The target is an IPT/TIG domain-containing protein from a marine sediment metagenome.

Target sequence: MGVKIGELTIALNGSNSSAISGRTLRTLSSIMIVAPAALDGTVTVQVPDGIGSSPTWVNLTRPSGSAAGHVDVTIGSSKAIILDSVPAHGLRVSSAASEDPAKVFPIFGEEKAHQ

Starting minibinder: SRFARRVQRMAEEAKRNDPNILNFFIVTKRKGGKTYYTIFYLVRDASGTKRYTYVTIEEPPED

Here is the predicted structure of the unmutated complex.
């Protein structure tokens, strides 16, 4: 069971949440993202395409075998996902719709074992 | 480790051989006494859209 490390918020009428920094992500061995009820759009998990001040955020997809058929990682209303391998550059959630009211996604993390 | 360098070379070779792999990074995780490496590949799909995909590789036990 992880420890609550914060929240990602999609503001009222927004689509993209705040982000978890790479500094925080690099301390975690796993991360769980919990969606609130009543999401207005499909919510995907996004990772920045590089390190910098203005990266483009791109969808994380899960492995789907050898073909290029990749499936977006999504979070359903009132569901949680666990990422057992934590992207180290940054992480946010993004809705395909404007969210009303604001939607808050609690985040739980498990700290990396000491090496 | 020697295996960590092998995983790094695997990702580098994949990027050299596939112009749609734009970049990668590797994260390491220890769980249950085992070591896992996940390669996150930044890829351009057929529509030109950038996405991350990943593969996780368990370090084999020593012989």

Nothing here has been assayed: every structure and every effect on binding is a model's prediction.

Problem: The binder's Phe40, on its second strand, rests against the target's Leu60, Ser85, Val86 and Pro87. Phe40Asp: keep or toss, binding-wise?

Solution: Toss; predicted binding is far worse than for the starting design, our baseline. The mutant cannot be reliably placed on the target, probably because a small, charged group replaces a ring on a largely nonpolar patch.

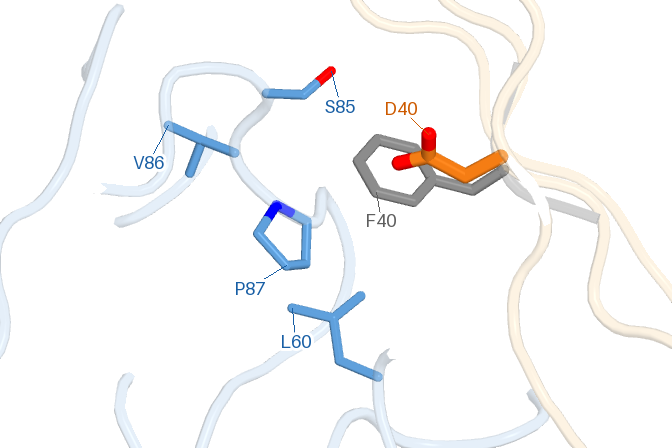
Phe40Asp, with the old side chain gray, the new one orange, and target residues Leu60, Ser85, Val86 and Pro87 blue. In every panel, a dashed line is a polar contact in that particular model; a bond that most other predictions lack is treated as absent in the text.

Problem: On the binder's third strand, Tyr52 touches the target's Val47, Pro48, Asp49, Val58 and Leu60 and hydrogen-bonds to Pro48's backbone, while its own backbone pairs with Asn59 and Thr61. If Tyr52Asp were built, would it beat the baseline?

Solution: Probably not; it is predicted to fall far short. Aspartate keeps the backbone pairing but packs against only Val47 and Leu60, suggesting that pairing strands is not enough without the ring's broad contact.

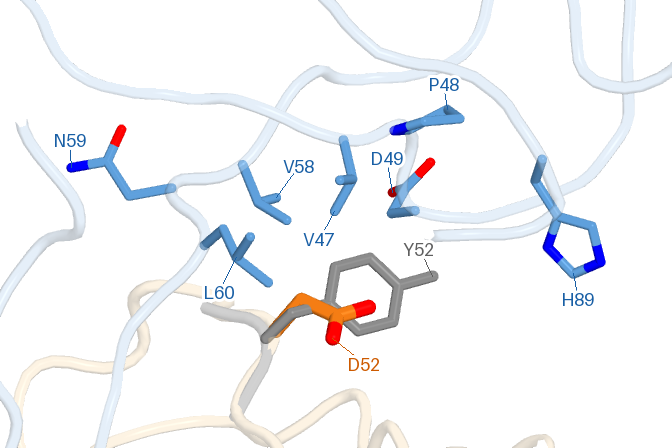
Tyr52Asp among target residues Val47, Pro48, Asp49, Val58 and Leu60.

Problem: Tyr52Leu puts a branched hydrocarbon where that same ring meets the target's Val47, Val58 and Leu60. Briefly, what happens to binding?

Solution: It is severely impaired in the model, and no trustworthy bound arrangement emerges. Being nonpolar seems insufficient here, as leucine lacks both the flat ring and the hydroxyl.

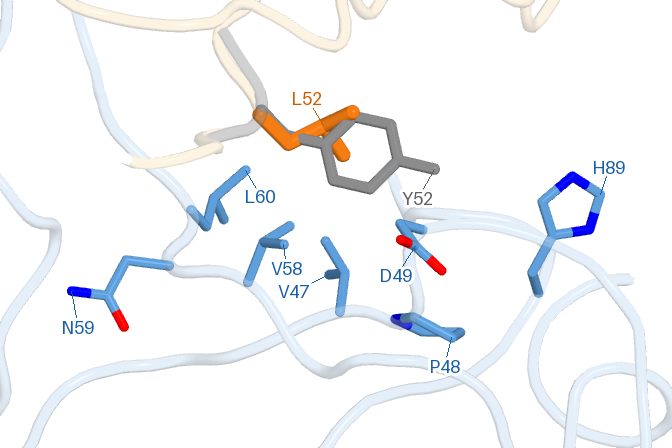
Tyr52Leu beside target residues Val47, Pro48, Val58 and Leu60.

Problem: Lys29, on the binder's first strand, touches the target's Ser29, forms a salt bridge with Asp84 and hydrogen-bonds to the backbones of both. Lys29Ile: keep or toss?

Solution: Toss; computed binding worsens sharply, leaving the binder's position uncertain. Isoleucine's side chain offers neither charge nor hydrogen bonds, and its branched bulk may sit badly at this polar site.

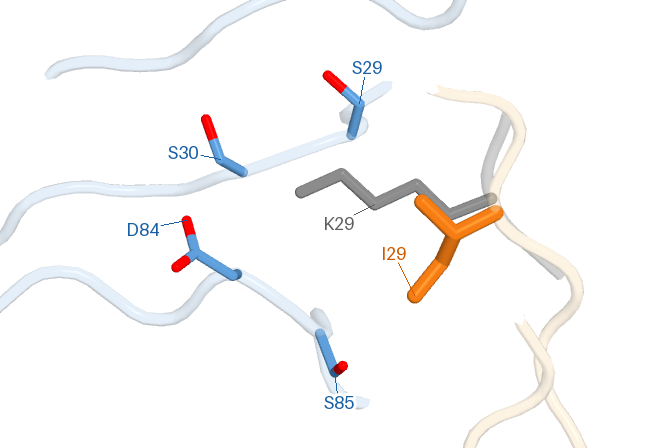
Lys29Ile near target residues Ser29, Ser30, Asp84 and Ser85.

Problem: Lys29Arg changes which positive group faces the target's Ser29 and Asp84. Assuming this mutant were built, would it outdo the baseline?

Solution: Probably not; it is expected to bind far less well, and the model finds no convincing complex. Charge alone apparently won't do: arginine's broad tip may not fit where lysine's compact one does.

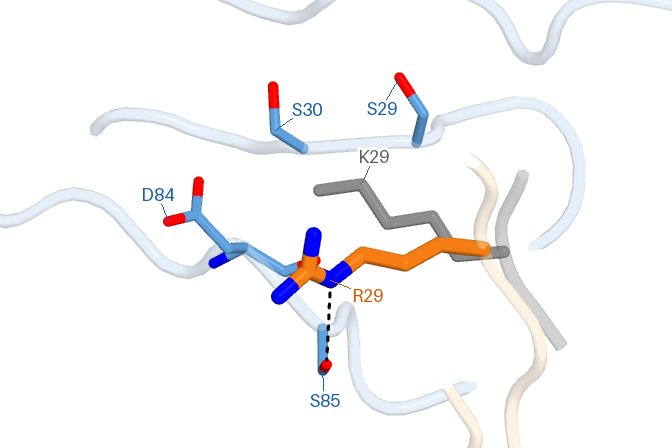
Lys29Arg with target residues Ser29 and Asp84.

Problem: The binder's Arg51, on the third strand, leans on the target's Thr61 and forms a salt bridge with Asp72. In brief, what does Arg51Leu do to binding?

Solution: It improves predicted binding and joins the baseline. Leucine gives up the salt bridge but touches the target's His70 as well as Thr61. Snug packing may be worth more here than a charge pair on a flexible side chain.

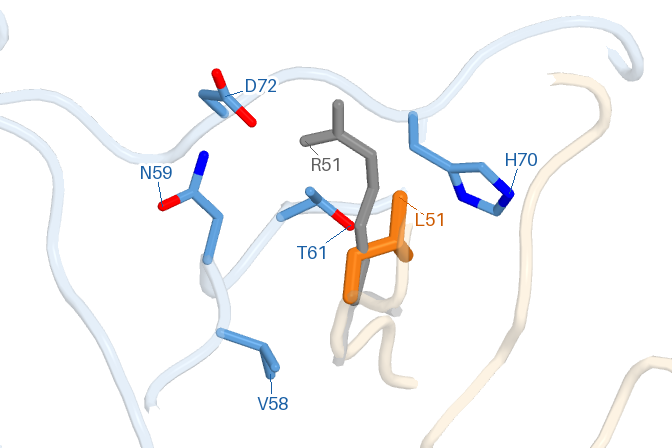
Arg51Leu alongside target residues Thr61, His70 and Asp72.

Problem: Next door, the binder's Lys50 makes a salt bridge with the target's Asp49. Do we keep or toss Lys50Leu?

Solution: Toss; modelled binding drops far below the new baseline. Leucine only grazes the target's Val58 and Asn59, so it seems to surrender the charge pair with little packing in return.

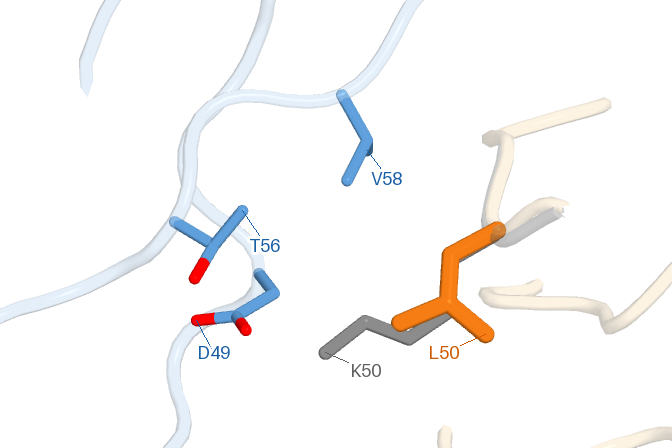
Lys50Leu near target residues Asp49 and Val58.

Problem: Thr38, on the binder's second strand, sits against the target's Ser85 and hydrogen-bonds to it. Would a Thr38Asp mutant bind better than the baseline?

Solution: Probably not; the prediction puts it far behind. Aspartate keeps both interactions with Ser85, but contacts shift elsewhere: the binder's Lys29 lets go of the target's Ser29, while the binder's Lys31 gains a salt bridge to the target's Asp84. An extra negative charge near Asp84 may unsettle this polar network.

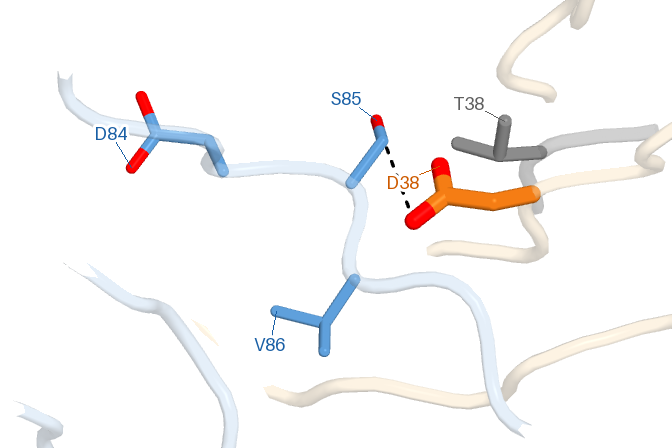
Thr38Asp facing target residues Asp84, Ser85 and Val86.

Problem: Lys29Ala trims the binder's link to the target's Ser29 and Asp84 down to a methyl group. In short, how does binding respond?

Solution: It is predicted to weaken. Alanine just brushes Ser29, while the binder's Lys31 now touches Asp84 and hydrogen-bonds to its backbone. That partial cover, along with alanine's small size, may explain a milder loss than with isoleucine or arginine.

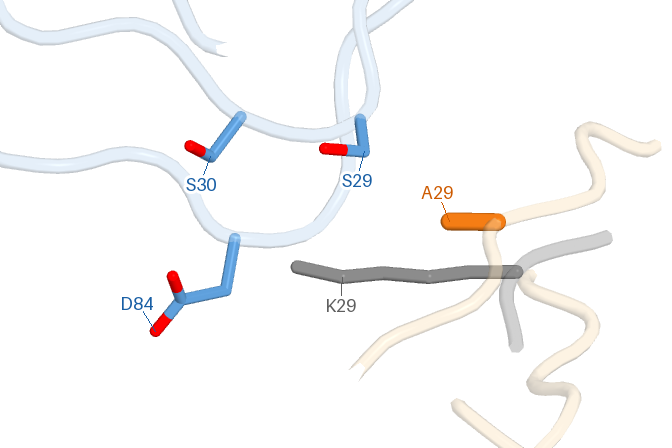
Lys29Ala beside target residues Ser29, Ser30 and Asp84.

Problem: Phe40Thr puts a small, neutral side chain in place of the binder's ring on the target's Leu60, Ser85, Val86 and Pro87. Keep or toss?

Solution: Toss; expected binding is much worse, with no dependable placement of the binder. Since threonine is uncharged, losing the ring looks damaging in itself.

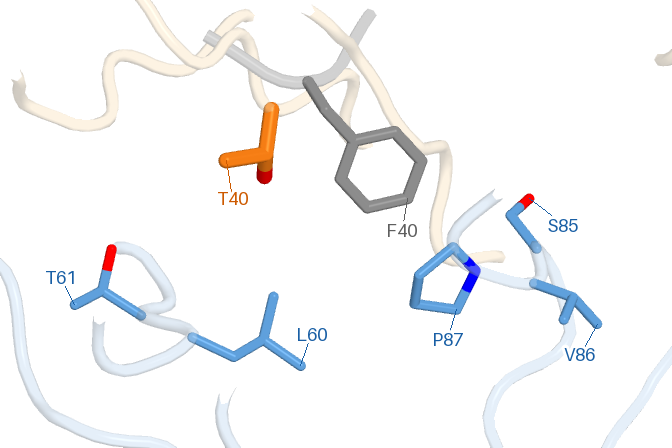
Phe40Thr among target residues Leu60, Ser85, Val86 and Pro87.

Problem: Phe40Trp offers that same target patch a larger aromatic group. If built, would it beat the baseline?

Solution: Probably not; it falls far short in the model, which cannot settle on a bound structure. The double ring may be too bulky for the space phenylalanine fills.

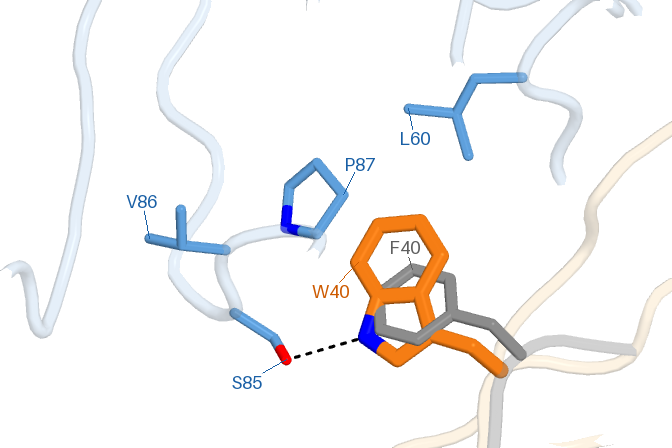
Phe40Trp with target residues Leu60, Ser85, Val86 and Pro87.

Problem: The binder's Leu51 lies against the target's Thr61 and His70. Briefly, how does Leu51Thr affect binding?

Solution: It greatly impairs predicted binding. Threonine still touches Thr61 but loses His70, and the shorter, more polar side chain probably covers this surface less well.

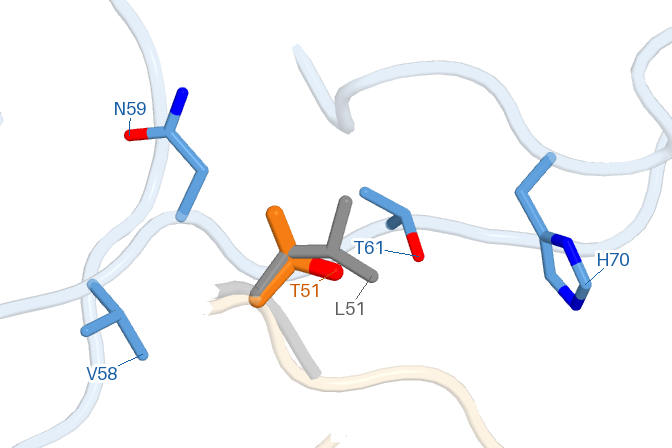
Leu51Thr next to target residues Thr61 and His70.

Problem: Thr53, on the binder's third strand, touches the target's His70 and hydrogen-bonds to it. Thr53Gln: keep or toss?

Solution: Keep; computed binding improves, and the baseline becomes Arg51Leu/Thr53Gln. Glutamine stays against His70 without the hydrogen bond. The contacts alone don't explain the gain.

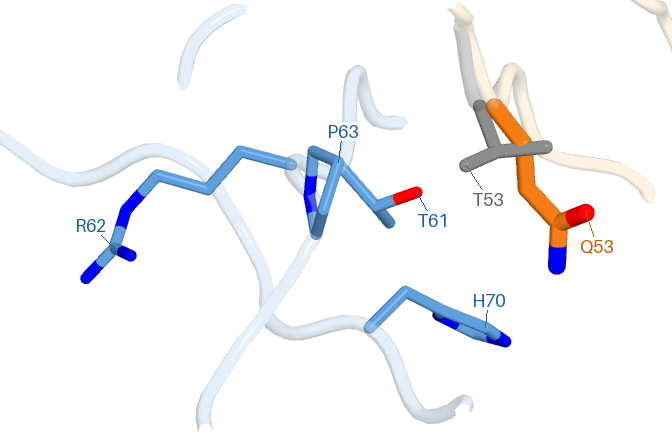
Thr53Gln near target residues Thr61, Arg62, Pro63 and His70.

Problem: In this baseline, the binder's Leu51 packs against only the target's Thr61. Assuming Leu51His were built, would it come out ahead?

Solution: Probably not; the two are predicted to be about even, so leucine stays. Histidine also rests on Thr61, suggesting that a medium-sized side chain with enough surface can serve here.

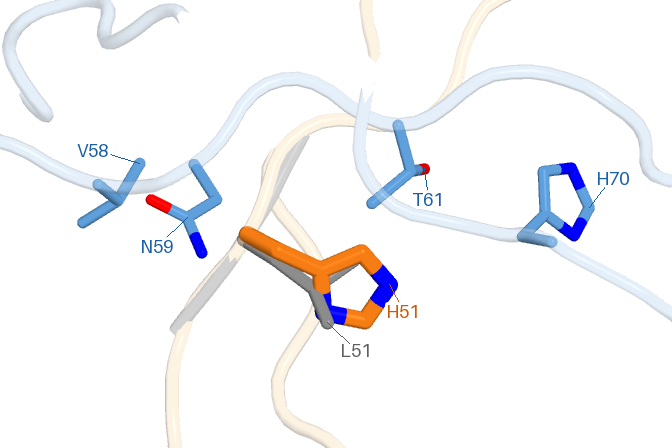
Leu51His alongside target residues Asn59, Thr61 and His70.

Problem: The binder's Tyr54, on the third strand, lies along the target's Leu60, Thr61, Arg62 and Pro63. In brief, what does Tyr54Phe do to binding?

Solution: It has essentially no predicted effect, and tyrosine stays. Phenylalanine retains Leu60 and Arg62, though the binder's Lys29 loses its salt bridge to the target's Asp84. The hydroxyl appears dispensable.

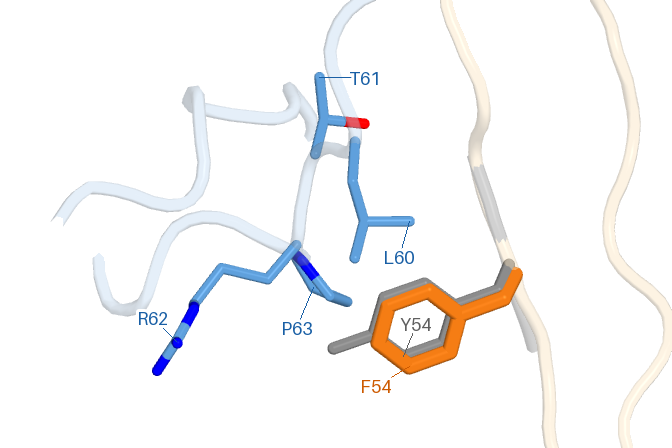
Tyr54Phe with target residues Leu60, Thr61, Arg62 and Pro63.

Problem: With Gln53 in the binder, Phe40 touches the target's Leu60, Ser85 and Pro87. Phe40Trp on this background: keep or toss?

Solution: Toss; modelled binding again worsens greatly, without a credible complex. The substitution at position 53 apparently makes no extra room for tryptophan.

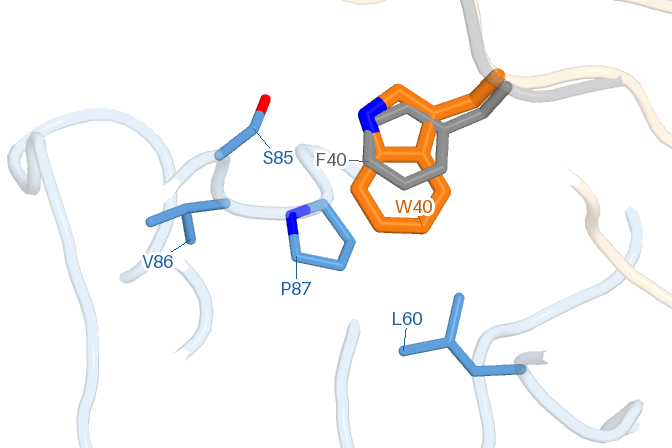
Phe40Trp beside target residues Leu60, Ser85 and Pro87.

Problem: Tyr52Gly removes the binder side chain that spans the target's Val47, Pro48, Asp49, Val58 and Leu60. Would this mutant outdo the baseline?

Solution: Probably not; it is expected to trail badly, and where it would sit is unclear. Glycine forfeits the ring's packing and may also loosen the strand that pairs with the target.

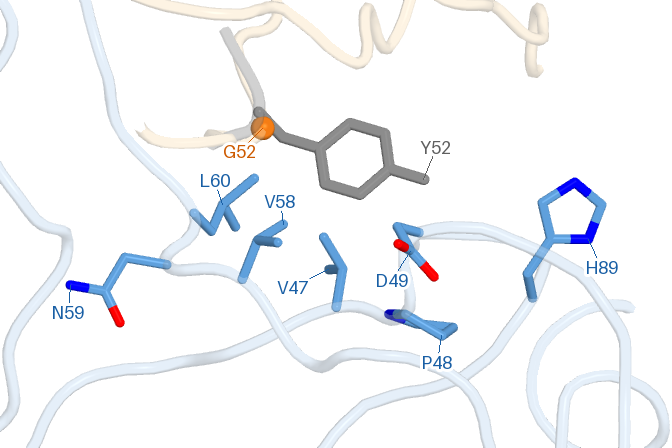
Tyr52Gly among target residues Val47, Pro48, Asp49, Val58 and Leu60.

Problem: Phe25, on the binder's first strand, rests on Pro87 and His89 in a target loop. Briefly, what does Phe25Tyr mean for binding?

Solution: It improves predicted binding and is carried forward. Tyrosine touches the target's Ala88 and His89 and hydrogen-bonds to Ala88's backbone. Elsewhere, the binder's Tyr54 and Thr56 pick up the target's Ser85, while the binder's Tyr52 loses the target's Pro48 and Leu60. The added hydroxyl plausibly anchors the ring to the loop, though the wider shift may contribute.

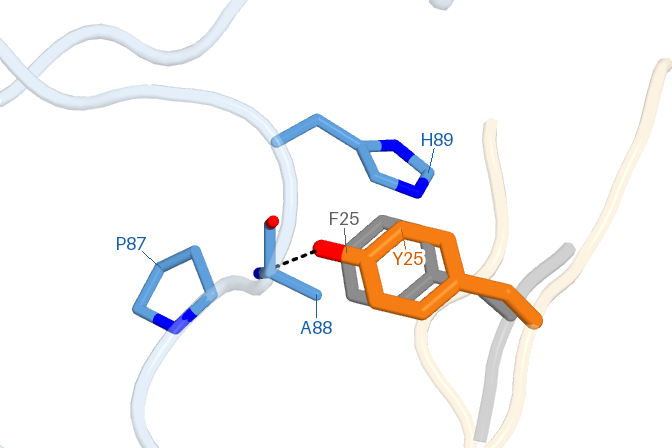
Phe25Tyr facing target residues Pro87, Ala88 and His89.

The best design overall is Phe25Tyr/Arg51Leu/Thr53Gln. It has a confidently modelled interface and is predicted to bind far better than the starting design.

Final sequence: SRFARRVQRMAEEAKRNDPNILNFYIVTKRKGGKTYYTIFYLVRDASGTKLYQYVTIEEPPED

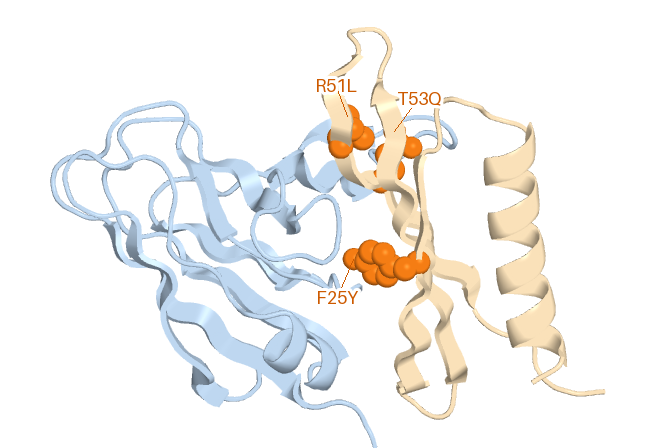
The whole final complex, with the target pale blue, the binder pale orange and the Phe25Tyr/Arg51Leu/Thr53Gln side chains as orange spheres.

The predictions favor a binder whose third strand pairs with the target's Asn59 and Thr61, supported by well-fitted aromatic rings. On the binder, Tyr52 covers the surface around the target's Val47 and Val58, and Phe40 covers the patch between the target's Leu60 and Pro87. Neither tolerates any replacement tried. The binder's Lys29 and Lys50 supply positive partners for the target's Asp84 and Asp49, and its neutral Thr38 suits the target's Ser85.

The predicted gains lie around that core, with tyrosine at binder position 25 to reach the target's loop backbone, leucine at 51 (histidine does about as well) and glutamine at 53. Position 54 accepts tyrosine or phenylalanine. The predictions argue against shrinking or enlarging Phe40, removing the ring at 52, putting aspartate at 38 or threonine at 51, and replacing either lysine, even with arginine in the case of Lys29.